Engineer: The target is a MarR family DNA-binding transcriptional regulator from Ferrimonas.

Target sequence: MAQAQLSKLMDAVEIFRDVYSEIPPQTCLMFMQVCQEEGCSIKDLQERFEMSQASASRNARLLSDRVHSGRQGLGLVELRIDEQDYRIKRAYLTEKGREIRDRLTNIV

Starting nanobody sequence: EVQLVESGGGVVQPGGSLRLSCAASGFTFSIYGMSWVRQAPGKGPEWVSRIYGADGAAYYADSVKGRFTISRDNSKNTLYLQMNSLRPEDTALYYCARWDLGREQYDSSSQGTLVTVSS

Predicted complex (target, then binder):
């Protein structure tokens, strides 16, 4: 029982590592929350996981198509400015992101 | 349908070089780790090298470290293995494999590409 459950957890970690071998744990958590609720804001994620604003922004950029300074991100989410409040950024899955979500959910 | 097609094998003398290619289709290449595996005549499969998707981190079996270099071009859905300083013991059928759930997966229809190192 416990060994089979740990094997599933190891599989989930390996799915993330297939994308980026040094993926930060907070990046994984934020991604999975976006899988559960597309359109959640960066502020929602910051509060959920008790992150600094800088950390939340950095992790969100890594998940997106660009990190700060123009480096390529992972391309798993798209950050969109909220139509009613330009100060709010919301995260949605890309096609790559949905494929990763599907791989993760197939473990369970 | 997942497809992996290997090429670039041949006959070379000891000390020679070859570059293998693996063309991938039927899946989103950039989000999967990939490996090269080889099988010498009369022996079981031997893992050669692994490369991760986004950051390109690479790992090698001790028997090939310093001589082989794995690489990938995600824009072309292609995996590569540069083999230098080849030895007779490198003679094998070489396959590429996709990692899924921490496990290697071979396309059962794959032919591999044969590398023969002999004088």
């Amino acid at each position: 029982m416990a060994q089979a459950q740990l094997s599933k957890l190891m599989d989930a970690v390996e799915i993330f590592r297939d994308v980026y071998s040094e993926i930060p744990p907070q990046t994984c958590l934020m991604f999975m929350q976006v899988c559960q609720e597309e359109g959640c804001s960066i502020k929602d994620l910051q509060e959920r996981f008790e992150m600094s604003q800088a950390s939340a922004s950095r992790n969100a950029r890594l998940l997106s198509d660009r990190v700060h300074s123009g480096r390529q991100g992972l391309g798993l989410v798209e950050l969109r400015i909220d139509e009613q409040d330009y100060r709010i950024k919301r995260a949605y899955l890309t096609e790559k992101g949905r494929e990763i979500r599907d791989r993760l959910t197939n473990i369970v | 349908e997942v497809q992996l097609v290997e090429s670039g094998g041949g006959v070379v003398q000891p000390g020679g070089s070859l570059r293998l290619s693996c063309a991938a289709s039927g899946f989103t290449f950039s989000i999967y780790g990939m490996s090269w595996v080889r099988q010498a005549p009369g022996k079981g499969p031997e893992w050669v090298s692994r490369i991760y998707g986004a950051d390109g981190a690479a790992y090698y079996a001790d028997s090939v470290k310093g001589r082989f270099t794995i690489s990938r071009d995600n824009s072309k859905n292609t995996l590569y293995l540069q083999m230098n300083s080849l030895r007779p013991e490198d003679t094998a059928l070489y396959y590429c494999a996709r990692w899924d759930l921490g496990r290697e997966q071979y396309d059962s229809s794959s032919q591999g590409t044969l590398v023969t190192v002999s004088s």

Analyst: All structures and binding effects here are computed predictions, not laboratory measurements.

Engineer: What does the binder mutation D55M do?

Analyst: It brings a large predicted loss. Binder D55 rests against Y20 and S21 in a target loop and hydrogen-bonds to both the backbone and side chain of S21. With methionine, no reliable binding arrangement emerges, plausibly because its greasy side chain cannot replace those bonds.

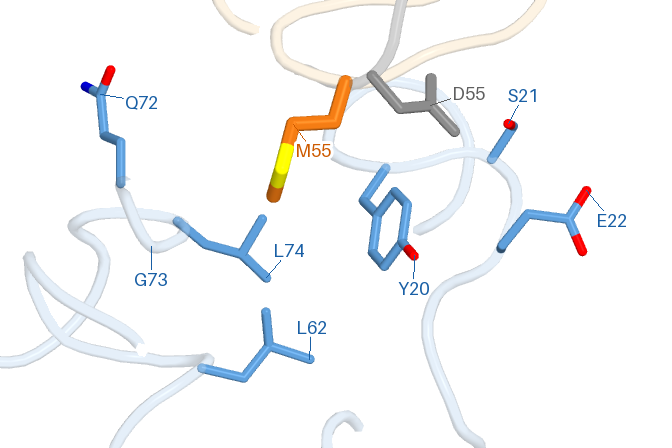
D55M near target Y20 and S21, with the old side chain in gray, the new one in orange and target residues in blue. The close-ups each come from a single predicted structure, whose polar contacts are dashed; only those that persist from model to model count as bonds in the text.

Engineer: And Y52D, again on the starting design?

Analyst: That is also a large predicted loss. The binder's Y52 ring lies against target R17, D18 and S21, while the aspartate variant cannot be placed with confidence. Aspartate offers much less surface, and its charge may be unwelcome beside target D18.

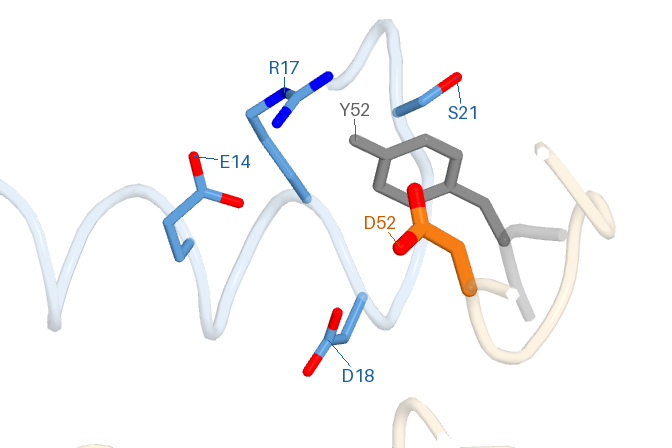
Y52D with target E14, R17, D18 and S21.

Engineer: How does A54M fare?

Analyst: It gives a predicted gain and becomes the best design so far. Binder A54 makes a backbone-to-backbone hydrogen bond with target V19 and touches Y20. Methionine keeps the bond and settles against target V19 and L74 instead. The longer, flexible side chain probably covers hydrophobic surface that alanine cannot reach.

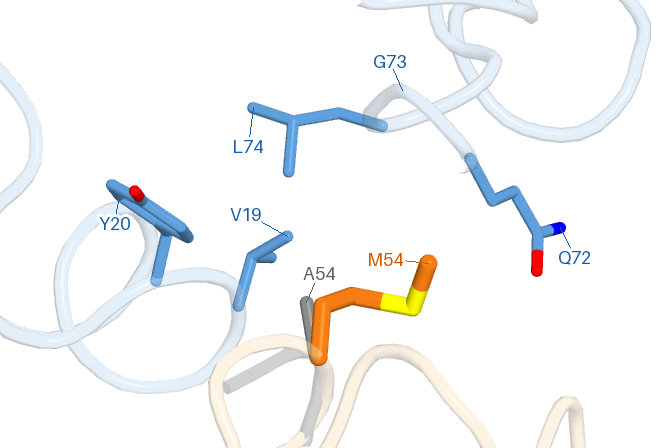
A54M beside target V19, Y20 and L74.

Engineer: With M54 carried forward, what about G33R?

Analyst: The predicted gain is large, so R33 is kept too. Binder G33 only grazes target D18, whereas arginine lies against it and forms salt bridges with E14 and D18 on the target helix. It also comes near the positive target R17, but pairing with the acids appears to outweigh that repulsion.

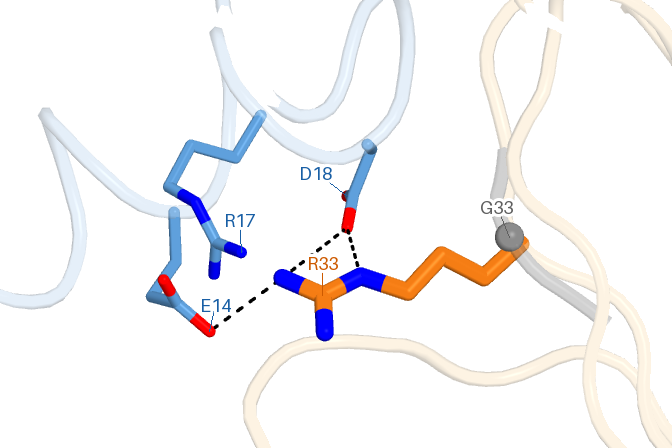
G33R with target E14, R17 and D18.

Engineer: The next step combines Y52Q, M54V and D55Y. What happens?

Analyst: A large predicted loss, with no dependable placement on the target. The step replaces the ring that meets target R17, D18 and S21, the methionine that reaches L74, and the aspartate that bonds to S21. Any of these could matter, and their shares cannot be separated.

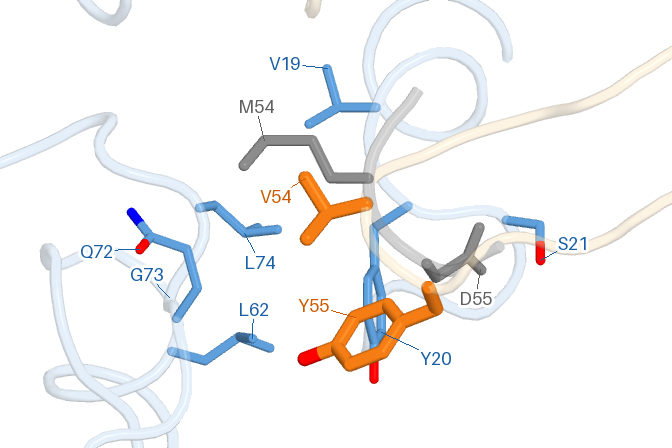
D55Y and M54V laid onto the earlier design's pose, near target V19, Y20, S21 and L74.

Engineer: What does M54G do by itself?

Analyst: It comes out as a predicted loss. Glycine preserves the backbone hydrogen bond with target V19 but gives up methionine's packing against V19 and L74. This suggests that the side chain contributes something beyond the backbone bond, so M54 stays.

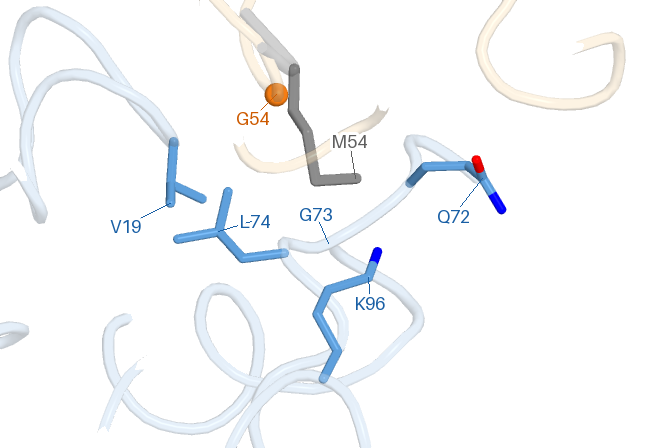
M54G near target V19, G73 and L74.

Engineer: How about G53L, M54V and W99Y together?

Analyst: They produce a large predicted loss, and the bound arrangement becomes uncertain. In the best design so far, binder G53 bonds backbone to backbone with target D18, which binder W99 only brushes. Leucine may crowd that close approach, and valine may fall short of target L74, but neither effect is isolated.

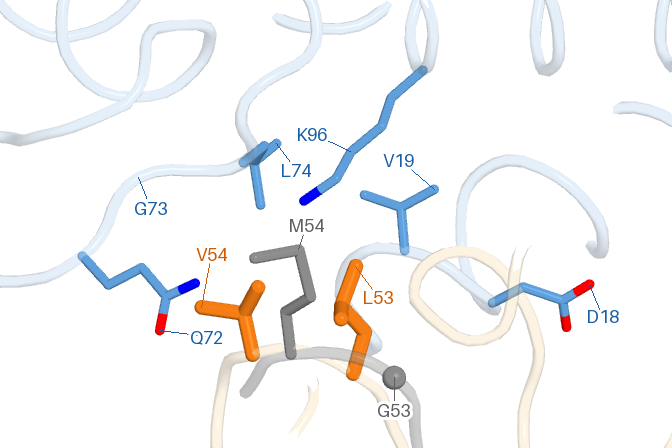
M54V and G53L with target D18, V19 and L74.

Engineer: What is the outcome for Y52R?

Analyst: A large loss is predicted. Tyrosine's contacts with target R17, D18 and S21 give way to a complex too uncertain to interpret. Since both aspartate and arginine do badly here, the site seems to favor the flat aromatic ring over a charge of either sign.

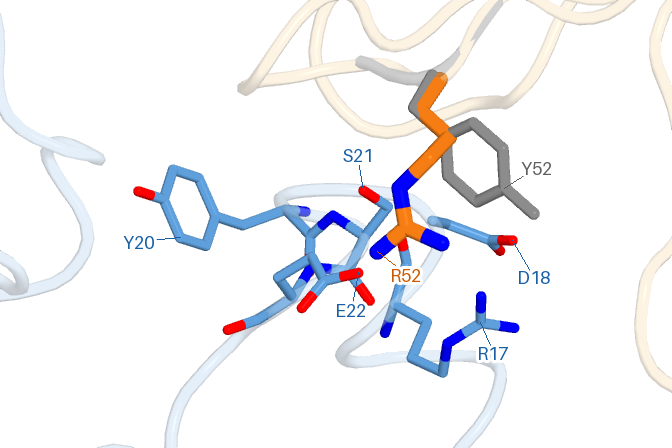
Y52R laid onto the earlier design's pose, beside target R17, D18 and S21.

Engineer: And I31K?

Analyst: This mutation leads to a large predicted loss. Binder I31 sits among target V19, K96, E99 and I100, and the lysine variant finds no convincing fit. Lysine could in principle pair with target E99, but a positive charge may be poorly tolerated near the target's hydrophobic V19 and I100 and its own K96.

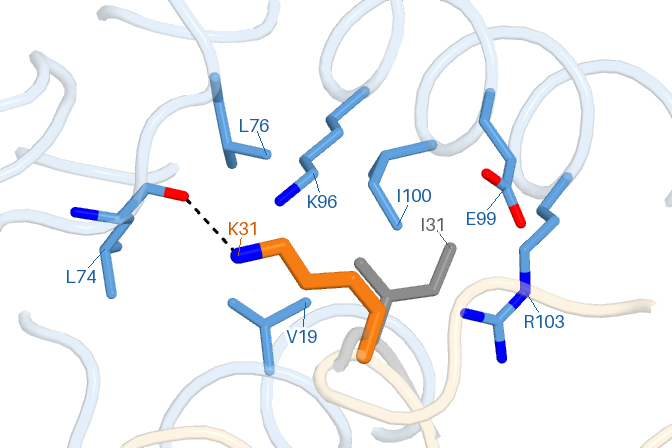
I31K among target V19, K96, E99 and I100.

Engineer: What comes of Y32H?

Analyst: Predicted binding is essentially unchanged, and Y32 is retained. The binder's tyrosine leans on target R103 and hydrogen-bonds to it, while histidine makes only glancing contact with target D18 and R103. The contacts do not explain why giving up that bond costs so little.

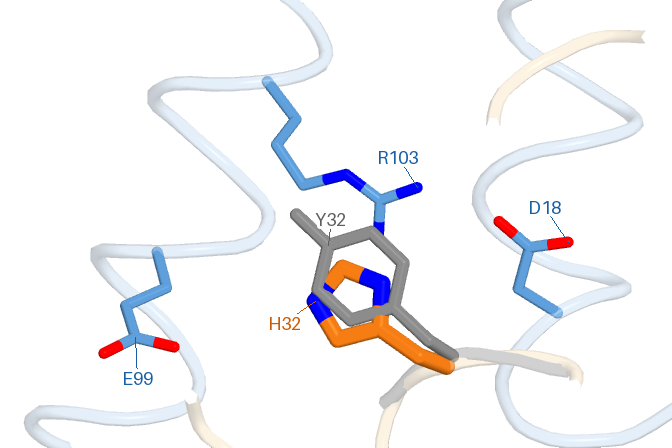
Y32H with target D18, E99 and R103.

Engineer: Next come R33G, M54A and D100S. How do they do?

Analyst: Together they cause a large predicted loss. Glycine drops the salt bridges to target E14 and D18, and alanine keeps only the backbone bond to target V19. At binder position 100, serine trades a salt bridge with target R103 and a like-charge approach to D18 for hydrogen bonds to both. Whether that trade helps or hurts is hidden by the other mutations.

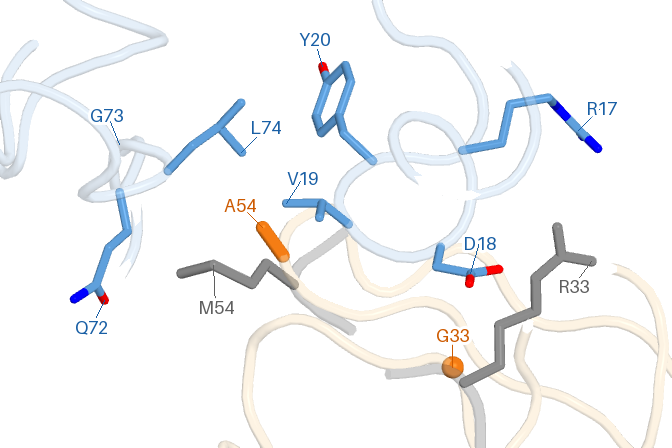
M54A and R33G near target R17, D18, V19 and L74.

Engineer: What about M54N, D55T and L101Y?

Analyst: The result is a large predicted loss, without a trustworthy structure for the complex. Asparagine puts a polar group where methionine meets target V19 and L74. Threonine may not reproduce aspartate's bonds to target S21, and tyrosine adds bulk where binder L101 touches target D11. These remain possible causes only.

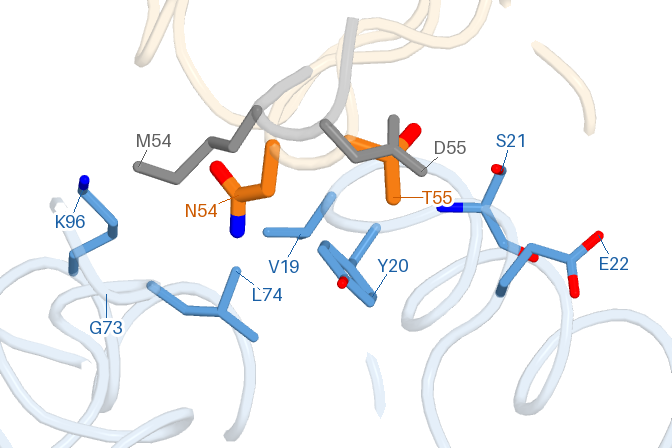
M54N and D55T laid onto the earlier design's pose, with target V19, Y20, S21 and L74.

Engineer: How does the step with T28Q, I31N and D107Y turn out?

Analyst: It yields a predicted gain, and all three mutations enter the best design so far. Binder T28 hydrogen-bonds to target E99; glutamine bonds to it through the backbone and lies along both K96 and E99.

Binder N31 keeps isoleucine's contacts with target V19, K96 and I100. It also hydrogen-bonds to target E99 and the K96 backbone, and its own backbone bonds to target R103. Binder Y32 now touches and hydrogen-bonds to target E99, while binder position 107 has no steady contact before or after. The richer polar network along this helix is a likely reason, though no single mutation can take the credit.

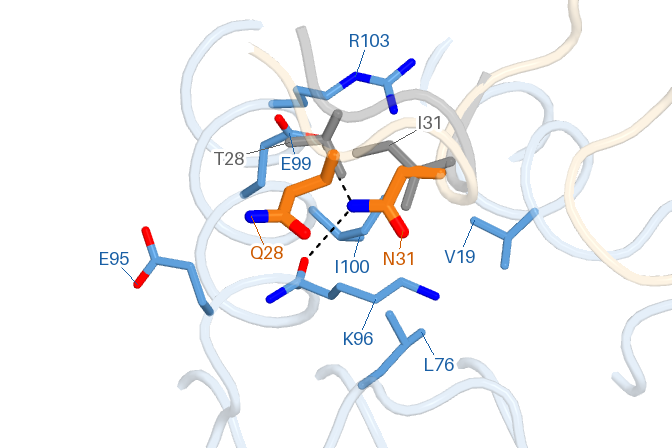
I31N and T28Q with target V19, K96, E99, I100 and R103.

Engineer: From that design, what do Y32E, G53I and W99N do?

Analyst: They bring a large predicted loss and leave the binder's position unresolved. Glutamate replaces a ring lying against target E99 and R103, and may repel E99. Isoleucine could disturb the backbone bond to target D18, which binder W99 only skims. Both steps that enlarge binder G53 do badly, but each includes other mutations.

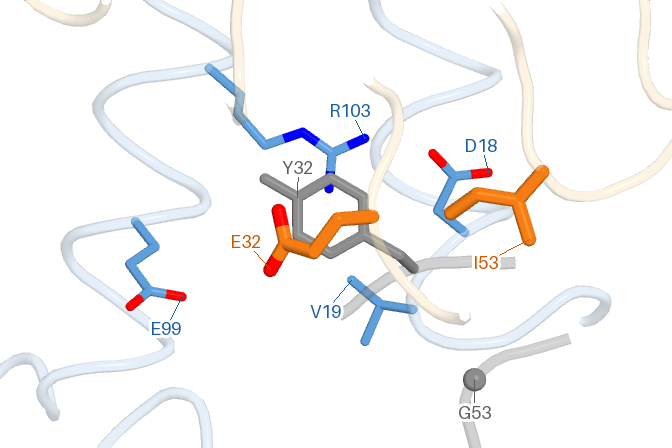
Y32E and G53I near target D18, V19, E99 and R103.

Engineer: And N31H, R33E and Y52Q?

Analyst: Here too the predicted loss is large, and no new contacts can be trusted. Glutamate reverses the charge that pairs with target E14 and D18, so repulsion is a reasonable guess. However, the step also replaces the binder's hydrogen-bonding N31 and its Y52 ring, so the cause may be shared.

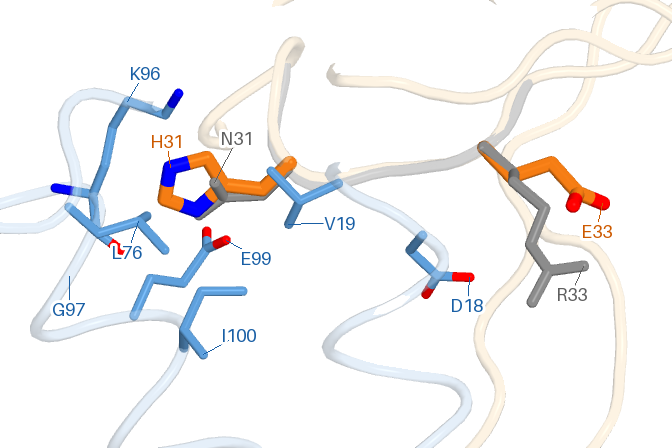
N31H and R33E laid onto the earlier design's pose, near target D18, V19, K96 and E99.

Engineer: What happens with N31I, R33G and M54A?

Analyst: The combination shows a large predicted loss. Isoleucine still meets target K96, E99 and I100 but lacks asparagine's hydrogen bonds, and binder Q28 loses its backbone bond to target E99. The salt bridges to target E14 and D18 disappear, as does methionine's packing against V19 and L74. Several parts of the interface thin out at once.

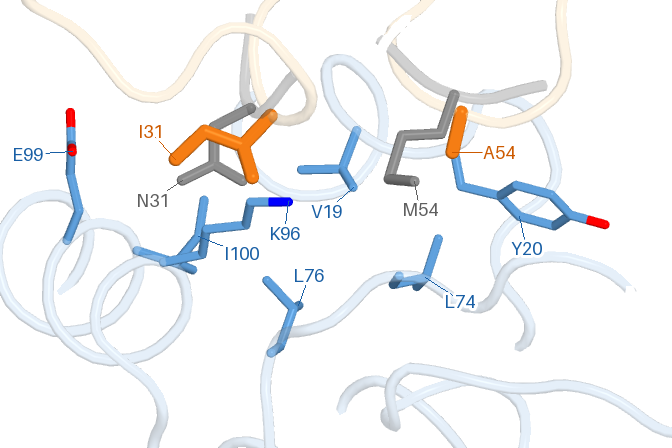
N31I and M54A with target V19, L74, K96, E99 and I100.

Engineer: What does R33G do alone?

Analyst: It is enough for a large predicted loss. Glycine leaves just a faint contact with target D18 in place of the salt bridges to E14 and D18, and binder N31 no longer touches target V19. This mirrors the gain from G33R and suggests that arginine both pairs with the acids and helps seat the neighboring binder residues.

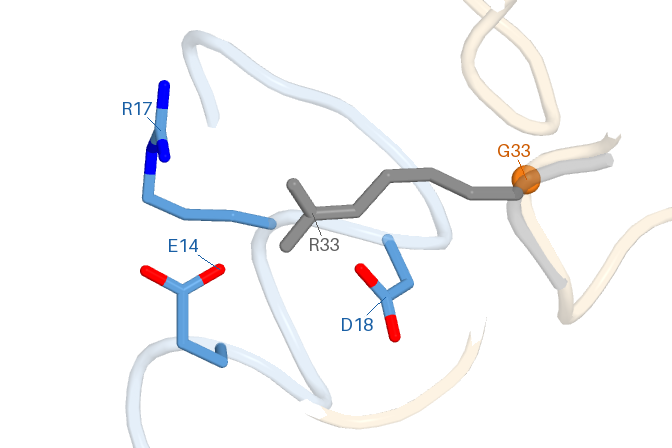
R33G beside target E14, R17 and D18.

Engineer: Which design is best overall?

Analyst: The one carrying T28Q, I31N, G33R, A54M and D107Y. It shows a large predicted gain over the start, and its interface is modelled with confidence.

Its sequence is: EVQLVESGGGVVQPGGSLRLSCAASGFQFSNYRMSWVRQAPGKGPEWVSRIYGMDGAAYYADSVKGRFTISRDNSKNTLYLQMNSLRPEDTALYYCARWDLGREQYYSSSQGTLVTVSS

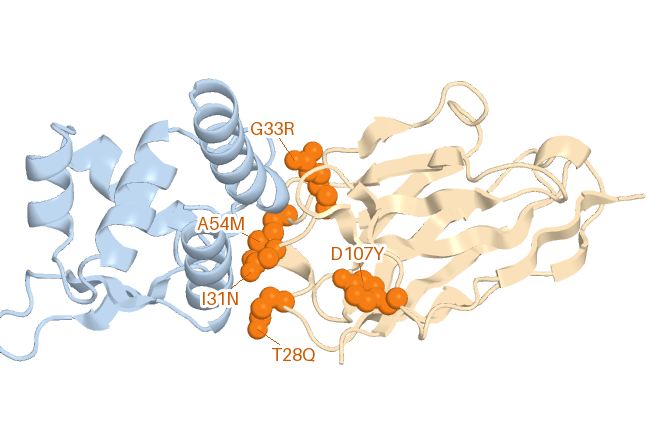
The whole final complex, with the target in pale blue, the binder in pale orange and the side chains that differ from the start as orange spheres.

Engineer: What does this target want from a binder?

Analyst: The predictions favor arginine at binder position 33, facing target E14 and D18, and a long hydrophobic side chain such as methionine at 54, reaching target V19 and L74. They also favor tyrosine at 52, against target R17, D18 and S21, and aspartate at 55, hydrogen-bonding to S21. Single mutations support each of these choices.

Along the target helix bearing K96, E99 and R103, they favor neutral hydrogen-bonding residues such as binder Q28 and N31, though that evidence comes from combined mutations. Binder position 32 accepts histidine about as well as tyrosine in the design where they are compared. Binder S30 bonds to target K96, binder D100 pairs with target R103, and binder L101 meets target D11 and I15, but their individual worth is untested.

The predictions argue against a charge at binder position 52, lysine at 31, methionine at 55, and stripping the side chain from 33 or 54. Keeping glycine at 53 also looks prudent, since it probably leaves room for the backbone bonds to target D18 and V19.